Target, molybdenum cofactor guanylyltransferase from Sphingomonadales: MDKITATAIIAGGKGRRAGGNKAGLILAGKTLFDHAAALARGYTDRLLLVVRDDSADMAVCDMERIYDCEGINGPLAGIAAALDWGNANGCTHILALACDTPFLPADLLTGLYAADDGRSAVFAQYDDRLQPLASLWPVSAQAQLPAYISSGKMSVIGFGEHIGLIGAAWPQTAVNPFFNINDADDLFQAEQMFMLHLRNESG

Starting binder, a nanobody (VHH) of 113 residues: QVQLQESGGGLVQPGGSLRLSCAASGTSSSLFFMGWYRQAPGKERELVASIIGFDATLYAESVEGRFTISRDNVKNTLYLQMNSLKPEDTAMYYCRDLYTDSWGQGTQVTVSS

The predicted pose of the binder on its target:
């Protein structure tokens, strides 16, 4: 059976502190959220925006807004909500993305699919580091959440390890496709990646 | 490894139009972070236009409104439509794949009466 994947943008977490709203930082004339939305549209037809509450000022008409699961902290709350939605809506998988990685590769989903065994969480990996919010989750993972959470653990990598975790590695390139933008310094560096003078001048 | 080949340059009068093409081959399949750059004699190479991800574009101020970057993922080709050309647009034009930091050989655009 073919894979049926929804892409979930996990909008909570770290963006609230980087010069105010991190998802609202402007890269090349578009917000980081706009970049994340454009990536999601390129990966799958089914799109979710996962928020903590209605205080997030992100209105997008082609995404279904859903809310973090209660009783779970951090990004796992958003993944849990997306898994629940995926099960209810006939998906086989959820692709989880953050707002702070605007350079994600076009072949992200294809590369994660190539490593998929139908039961494990597949995390992108770059330079020996797992990328927990560039990750593919079978919707069957929902059934294992209660046992994981009852242990007091809430981390995304920890949940991936609980169900079975596979790292899918991307080759090292001149531009790090998983580069995070956390603050104004990162934003400046990201903008310089499109200009010649920064391609060999790391800061 | 990606290979890039530009074409479509030439001599054109002020106010004219040209369309540059950059054919990509090798392991690049998406044209996801690609750009057009130009270098006039005695000047540093500068960004003209780039594609960022699936639908975002960036243009140098000097070409905004006149140039349009686009791509055809089926043909694996990046384009630069250049309208209302001016003598200051005269330069060697290069395409670049930012992921691999690969450059084409360049195609000359000369705008003169």
């Amino acid at each position: 059976m073919d894979k049926i994947t929804a892409t979930a943008i996990i909008a909570g977490g770290k963006g609230r502190r980087a010069g105010g709203n991190k998802a609202g930082l402007i890269l090349a004339g578009k917000t980081l959220f706009d970049h994340a939305a454009a990536l999601a549209r390129g990966y799958t037809d089914r799109l979710l925006l996962v928020v903590r509450d209605d205080s997030a000022d992100m209105a997008v008409c082609d995404m279904e807004r859903i809310y973090d699961c209660e009783g779970i902290n951090g990004p796992l709350a958003g993944i849990a909500a997306a898994l629940d939605w995926g099960n209810a809506n006939g998906c086989t998988h959820i692709l989880a993305l953050a707002c702070d990685t605007p350079f994600l590769p076009a072949d992200l989903l294809t590369g994660l699919y190539a490593a998929d065994d139908g039961r494990s969480a597949v995390f992108a990996q770059y330079d020996d580091r797992l990328q927990p919010l560039a990750s593919l989750w079978p919707v069957s993972a929902q059934a294992q959440l209660p046992a994981y959470i009852s242990s007091g653990k809430m981390s995304v990598i920890g949940f991936g390890e609980h169900i079975g975790l596979i790292g899918a590695a991307w080759p090292q390139t001149a531009v790090n496709p998983f580069f995070n933008i956390n603050d104004a310094d990162d934003l400046f560096q990201a903008e310089q990646m499109f200009m010649l003078h920064l391609r060999n001048e790391s800061g | 490894q990606v290979q890039l080949q530009e074409s479509g340059g030439g001599l054109v009068q002020p106010g004219g139009s040209l369309r540059l093409s950059c054919a990509a081959s090798g392991t690049s399949s998406s044209l996801f972070f690609m750009g057009w750059y130009r270098q006039a004699p005695g000047k540093e190479r500068e960004l003209v236009a780039s594609i960022i991800g699936f639908d975002a574009t960036l243009y140098a101020e000097s070409v905004e409104g006149r140039f349009t970057i686009s791509r055809d993922n089926v043909k694996n080709t990046l384009y630069l439509q250049m309208n209302s050309l001016k003598p200051e647009d005269t330069a060697m034009y290069y395409c670049r794949d930012l992921y691999t930091d690969s450059w084409g050989q360049g195609t000359q655009v000369t705008v003169s009466s």

The site combines helices with the loops around target residues 27–30, 102–107 and 170–177. It is largely nonpolar, with target L39, F103, P105, W170 and F194 among its side chains. The nanobody approaches with all three CDRs and part of its framework, and is numbered sequentially rather than by an antibody scheme. All structures and binding effects here are computed, and none is measured. Each variant is compared with the parent, the best design up to that point.

## Variant 1: I52→W/L98→W/Y99→F

This triple mutant is predicted to bind more weakly. In the parent, binder I52 in CDR2 and L98 in CDR3 both rest against target F194. Binder Y99 hydrogen-bonds to the backbone of target F103, pairs its own backbone with target A174 and touches target P177. The variant cannot be placed reliably. Two tryptophans may crowd target F194, and phenylalanine lacks the tyrosine hydroxyl, but these effects cannot be separated. The starting design remains the parent.

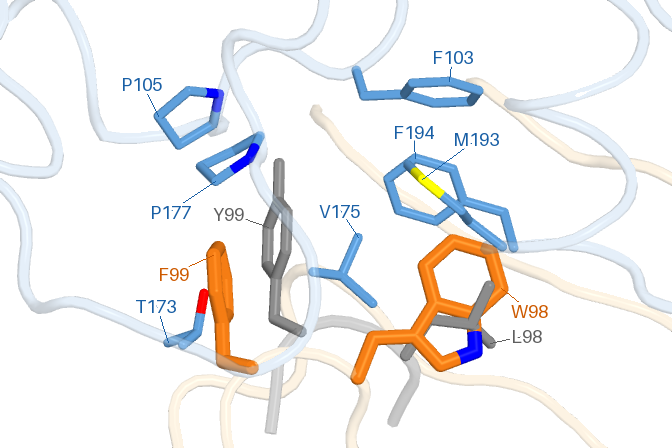
Binder Y99→F and L98→W near target F103, P177 and F194, with old side chains in gray, new ones in orange and target residues in blue. The close-ups each come from a single predicted structure, whose polar contacts are dashed; the discussion ignores those that don't recur across predictions.

## Variant 2: F33→L

Predicted binding is stronger with leucine at this CDR1 position. Binder F33 lies against target F103 and F194. Leucine keeps both contacts and adds target V175, while binder D101 comes into contact with target A174. A branched aliphatic side chain may fit among these nonpolar groups more easily than a rigid ring. The mutation is carried forward.

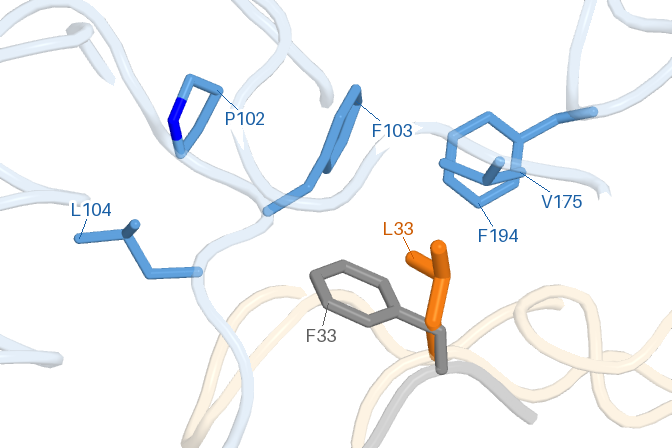
Binder F33→L beside target F103, V175 and F194.

## Variant 3: S29→F/S30→G

Computed binding goes up with this CDR1 pair. Binder S29 has no consistent partner, whereas F29 lies against target P105, W170, P171, T173 and P177, and its backbone hydrogen-bonds to that of target A106. Prolines and tryptophan offer broad nonpolar faces that suit an aromatic ring. Binder position 30 only grazes target A106 as either serine or glycine.

Elsewhere, binder Y99 gains a backbone hydrogen bond with target V175 and loses contact with target T173. Binder W103 picks up target L196, and binder D101 leaves target A174. The new ring is a plausible source of the gain, although this variant does not separate it from the glycine. Both mutations enter the parent.

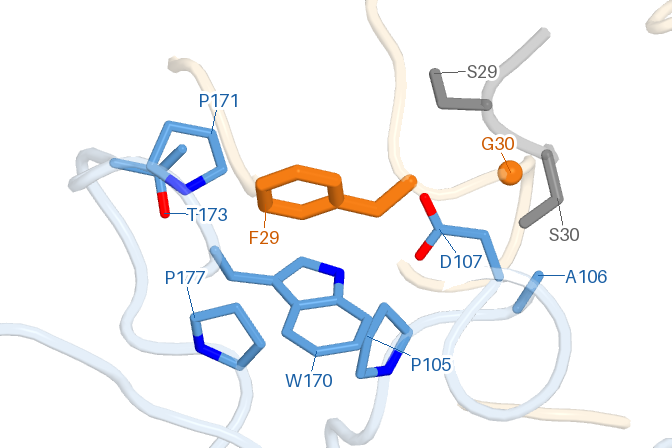
Binder S29→F and S30→G with target P105, A106, W170, P171 and P177.

## Variant 4: F32→Y/F54→G/T57→G

The calculation favors this combination. In CDR1, binder Y32 keeps the phenylalanine's contacts with target L39, P105 and A106 and also reaches target Y43. In CDR2, binder G54 gives up the contacts of F54 with target A38 and G42, and position 57 remains at the fringe of target A28. Binder Y99 gains target P105, while binder L47 loses target M195 and binder A56 loses its packing against target K30.

The tyrosine may cover its patch better, or the glycines may let CDR2 settle differently, so no single mutation can be credited. All three are kept.

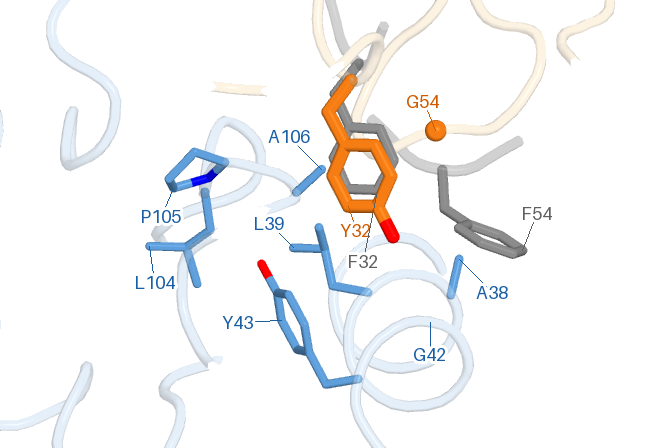
Binder F32→Y and F54→G with target A38, L39, G42, Y43 and P105.

## Variant 5: S50→N

This CDR2 mutation is predicted to be neutral. Serine and asparagine both touch target F194, so the position appears to accept a somewhat larger, uncharged polar group without profiting from it. The parent keeps S50.

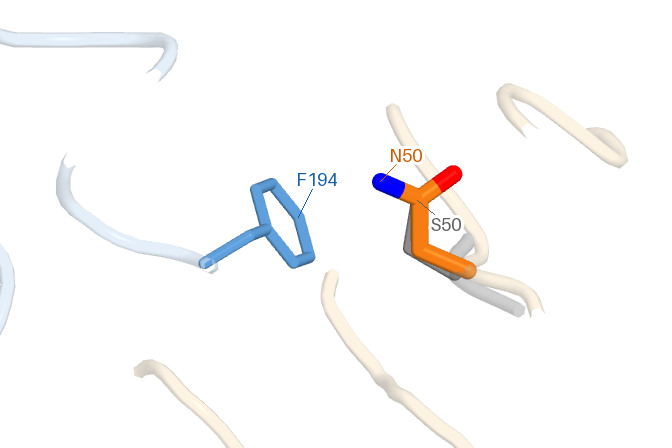
Binder S50→N next to target F194.

## Variant 6: I52→W

On its own, tryptophan at position 52 is predicted to bind much more weakly. Binder I52 now sits among target L27, H35, F103 and F194. Tryptophan retains these neighbors and adds target A28, but hydrogen bonds disappear elsewhere, between binder R96 and the backbone of target M193 and between the backbones of binder Y99 and target V175. The large ring probably displaces the nanobody enough to disturb CDR3, so an added local contact can come at a cost to the whole interface. Isoleucine stays.

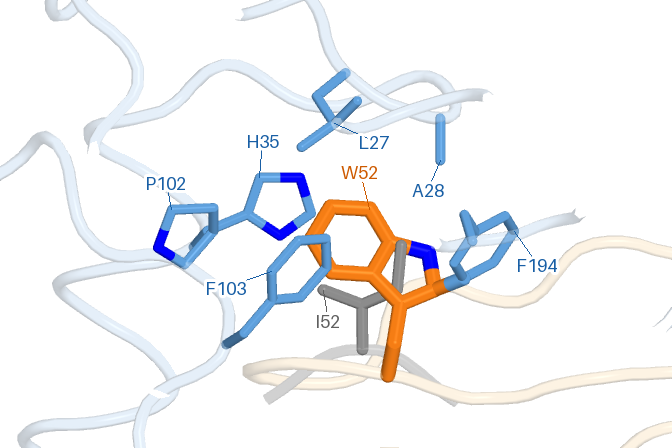
Binder I52→W among target L27, A28, H35, F103 and F194.

## Variant 7: S28→N/F29→I/S50→E

Computed binding falls sharply for this variant. In the parent, binder S28 only brushes target D107, F29 covers the proline-rich patch by target W170, and S50 touches target F194. No dependable complex emerges after mutation. Isoleucine may cover the patch poorly, and glutamate would put a charge beside a nonpolar ring, but the individual costs are unknown. The parent is unchanged.

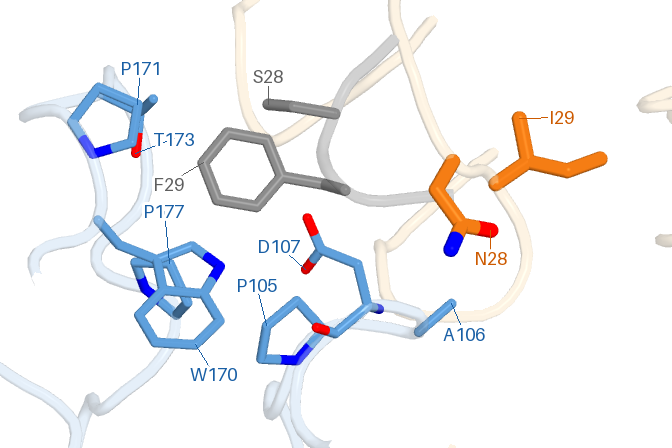
Binder F29→I and S28→N near target P105, D107 and W170, with the variant laid onto the parent's pose.

## Variant 8: Y99→H

Histidine at this CDR3 position is strongly disfavored by the calculation. Binder Y99 hydrogen-bonds to the backbone of target F103 and L104, lies against target P105 and P177, and pairs its backbone with target A174 and V175. Histidine keeps the interactions with target F103, A174 and P177 but loses the rest, and binder R96 loses its bond to target M193. The shorter, more polar ring seems unable to reach one target loop fully while the binder backbone pairs with the other. Tyrosine is retained.

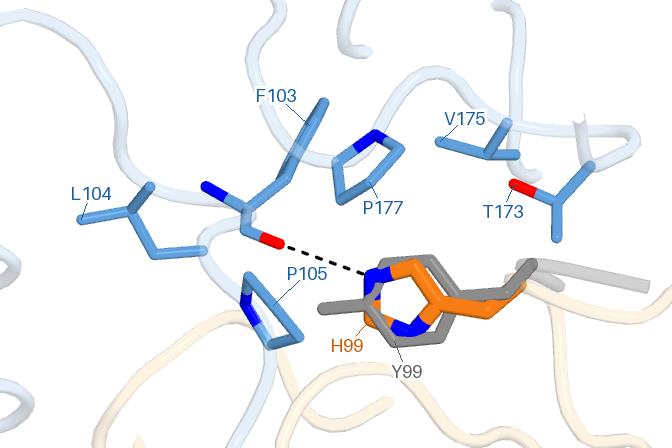
Binder Y99→H with target F103, L104, P105, V175 and P177.

## Variant 9: F29→Q/D101→K

Predicted binding is far weaker with these two mutations. Glutamine replaces the ring that lies against target P105 and W170, and lysine reverses the charge of a CDR3 residue only marginally in contact with target A174. The variant's position on the target is uncertain. Loss of the ring is the likelier cause, though the lysine may contribute. Neither mutation is kept.

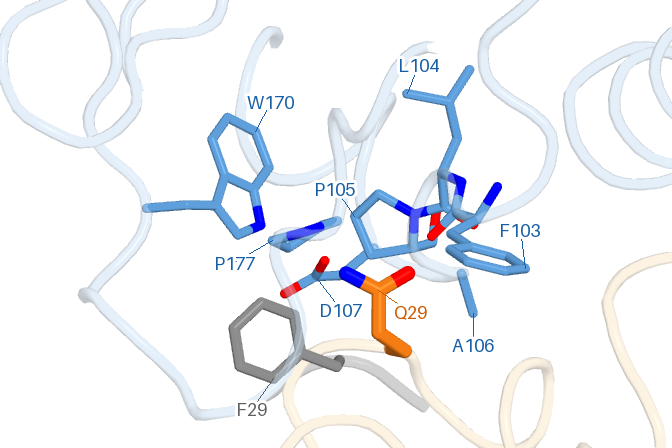
Binder F29→Q near target P105, A106, W170 and P177, with the variant superimposed on the parent's pose.

## Variant 10: F29→K

Lysine alone at position 29 is predicted to be highly deleterious. No reliable binding arrangement replaces the one in which binder F29 meets target W170 and the nearby prolines. Although target D107 is close and could in principle attract a lysine, a flexible, charged chain appears to be a poor substitute for a flat nonpolar face. The parent keeps F29.

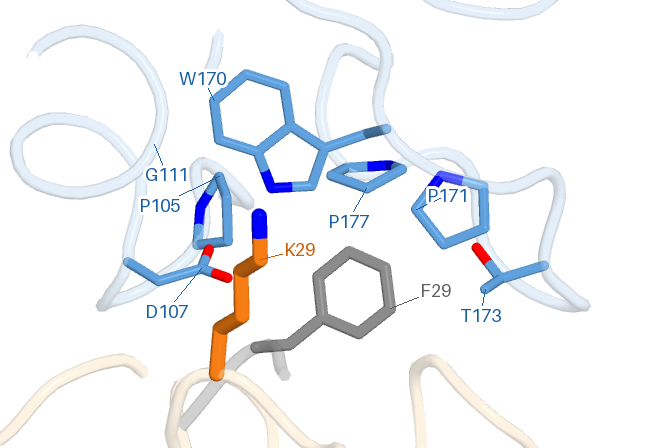
Binder F29→K near target P105, D107, W170 and P171, with the variant placed in the parent's pose.

## Variant 11: L33→T

Computed binding drops steeply with threonine at position 33. Binder L33 touches target F103, V175 and F194, whereas threonine reaches only F194. Binder F29 also loses target P171 and its backbone bond with target A106, and binder R96 loses its bond to target M193. Since leucine outperforms both phenylalanine and threonine, this position seems to need a nonpolar side chain of intermediate size. Leucine stays.

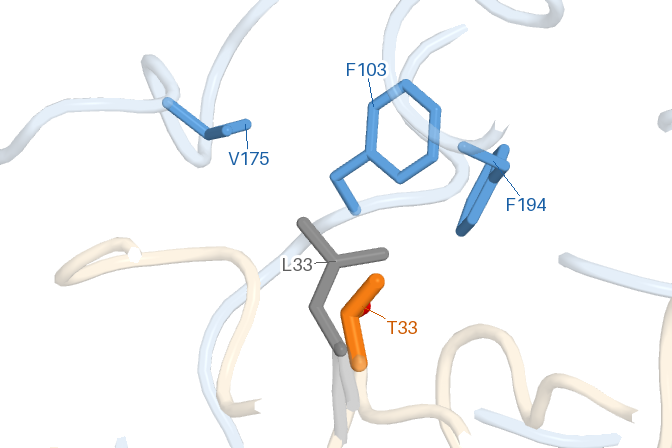
Binder L33→T facing target F103, V175 and F194.

## Variant 12: S28→H/L98→H

The double histidine mutant is predicted to bind far more weakly. Binder S28 is peripheral, near target D107, while binder L98 rests against target F194. The modelled complex is too uncertain to assign new contacts. A polar ring may be a poor replacement for leucine against target F194, but neither mutation is tested alone here. The parent stands.

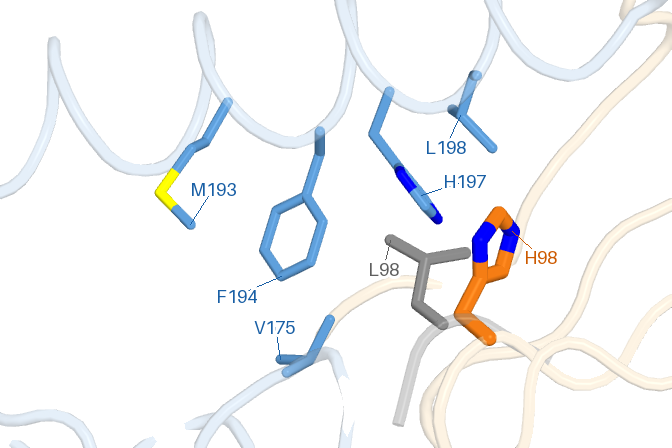
Binder L98→H near target V175, M193, F194 and H197.

## Variant 13: Y32→N/G57→T/L58→K

The calculation strongly disfavors this set. Binder N32 hydrogen-bonds to the backbone of target L104 and keeps target A106, but gives up the tyrosine's contacts with target L39, Y43 and P105. In CDR2, K58 loses the leucine's contacts with target A28 and F194, and T57 finds no lasting partner.

Binder A56 regains target K30, but binder L33 loses target F194, I52 loses target L27, and R96 loses its bond to target M193. The new hydrogen bond apparently cannot repay so much lost packing, although the blame cannot be divided among the mutations. None is carried forward.

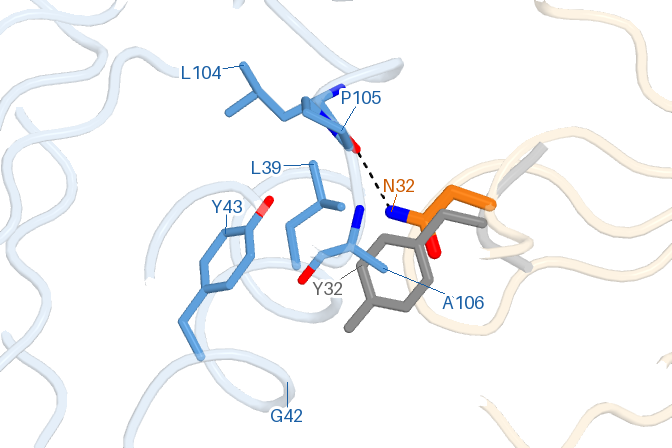
Binder Y32→N with target L39, Y43, L104, P105 and A106.

## Variant 14: S28→R/A56→D

Computed binding goes down markedly with this pair. Binder S28 and A56 lie at the rim, in glancing contact with target D107 and K30, respectively. Each new charge is opposite to that of its target neighbor, yet the variant has no well-defined placement. The parent's contacts do not explain this result, and the parent is retained.

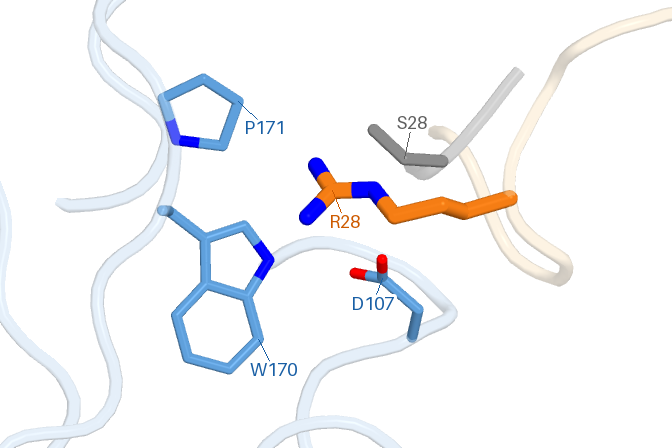
Binder S28→R near target D107, W170 and P171, with the variant overlaid on the parent's pose.

## Variant 15: F29→S

Restoring the original serine makes predicted binding much weaker. Without the ring against target P105, W170 and their neighbors, the calculation no longer settles on a trustworthy complex. Because binder G30 remains, this variant isolates the phenylalanine and shows that the parent depends on it, probably because serine leaves the nonpolar patch uncovered. F29 stays.

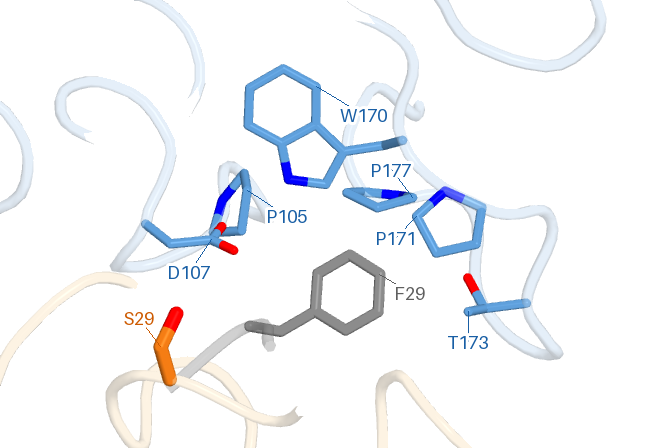
Binder F29→S near target P105, W170, P171 and P177, with the variant set onto the parent's pose.

## Variant 16: L98→F/Y99→H

These adjacent CDR3 mutations are predicted to be severely deleterious. They replace the leucine against target F194 and the tyrosine that links the target loops around F103 and V175, and the resulting complex cannot be modelled with confidence. Y99→H is already costly alone, so little can be concluded about phenylalanine at position 98. Both are discarded.

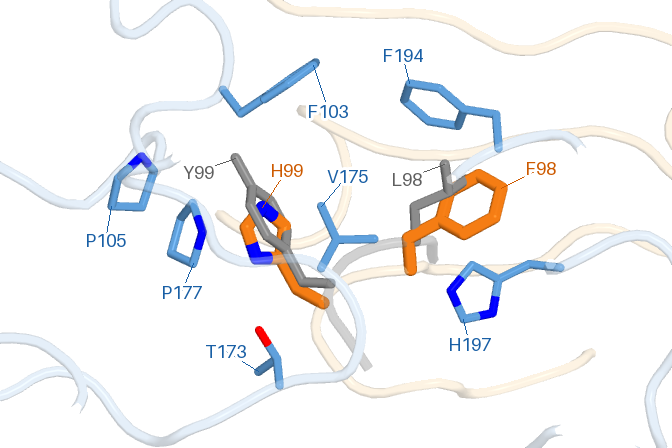
Binder Y99→H and L98→F with target F103, P105, V175, P177 and F194.

## Variant 17: F29→L/I52→F/Y99→V

This variant is predicted to bind much more weakly. Binder L29 leaves the proline-rich patch and merely grazes target D107. Binder V99 touches target T173 but loses the tyrosine's hydrogen bonds and proline contacts. Binder F52, like tryptophan earlier, adds target A28, and binder R96 again loses its bond to target M193. Nonpolar character alone appears insufficient at these positions, though their separate effects are unresolved. The parent is unchanged.

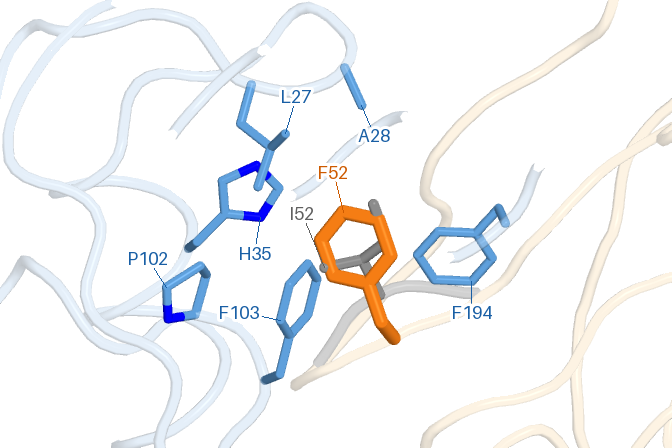
Binder I52→F among target L27, A28, H35, F103 and F194.

## The resulting design

The best design is variant 4, carrying S29→F/S30→G/F32→Y/F33→L/F54→G/T57→G. It is predicted to bind far more tightly than the starting nanobody, and its interface is modelled with confidence.

Final sequence: QVQLQESGGGLVQPGGSLRLSCAASGTSFGLYLMGWYRQAPGKERELVASIIGGDAGLYAESVEGRFTISRDNVKNTLYLQMNSLKPEDTAMYYCRDLYTDSWGQGTQVTVSS

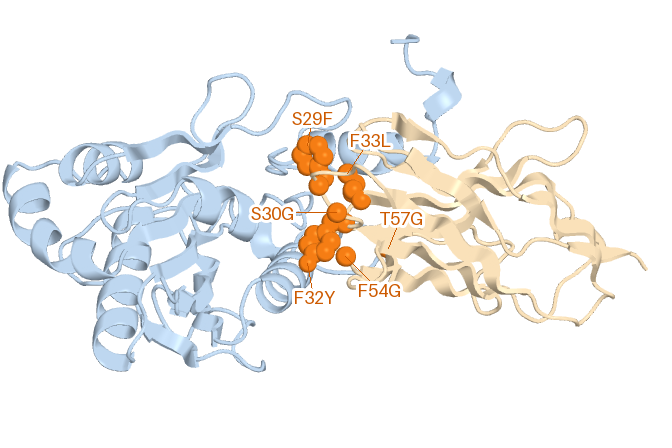
The whole final complex, with the target in pale blue, the binder in pale orange and side chains that differ from the start as orange spheres.

## What the predictions favor

The predictions favor aromatic side chains against the target's proline-rich loops. Binder F29 covers target P105, W170, P171 and P177, while binder Y99 combines proline contacts with hydrogen bonds to the backbone of both loops. Binder Y32 extends this surface to target L39 and Y43, although its contribution is never isolated.

Around target F103 and F194, the calculation favors medium-sized aliphatic residues, most clearly binder L33 and I52, with L47, L58 and L98 also surrounding target F194. Binder position 50 accepts serine or asparagine. Polar contacts complete the modelled interface: binder Y37 and R96 bond to the backbone of target F194 and M193, respectively, and binder D55 forms a salt bridge with target K30.

The predictions argue against small or charged residues at binder position 29, threonine at 33, tryptophan at 52 and histidine at 99. They give no support to adding rim charges simply because an opposite charge lies nearby. What they favor is close nonpolar fit that leaves the hydrogen bonds to the target's backbone intact.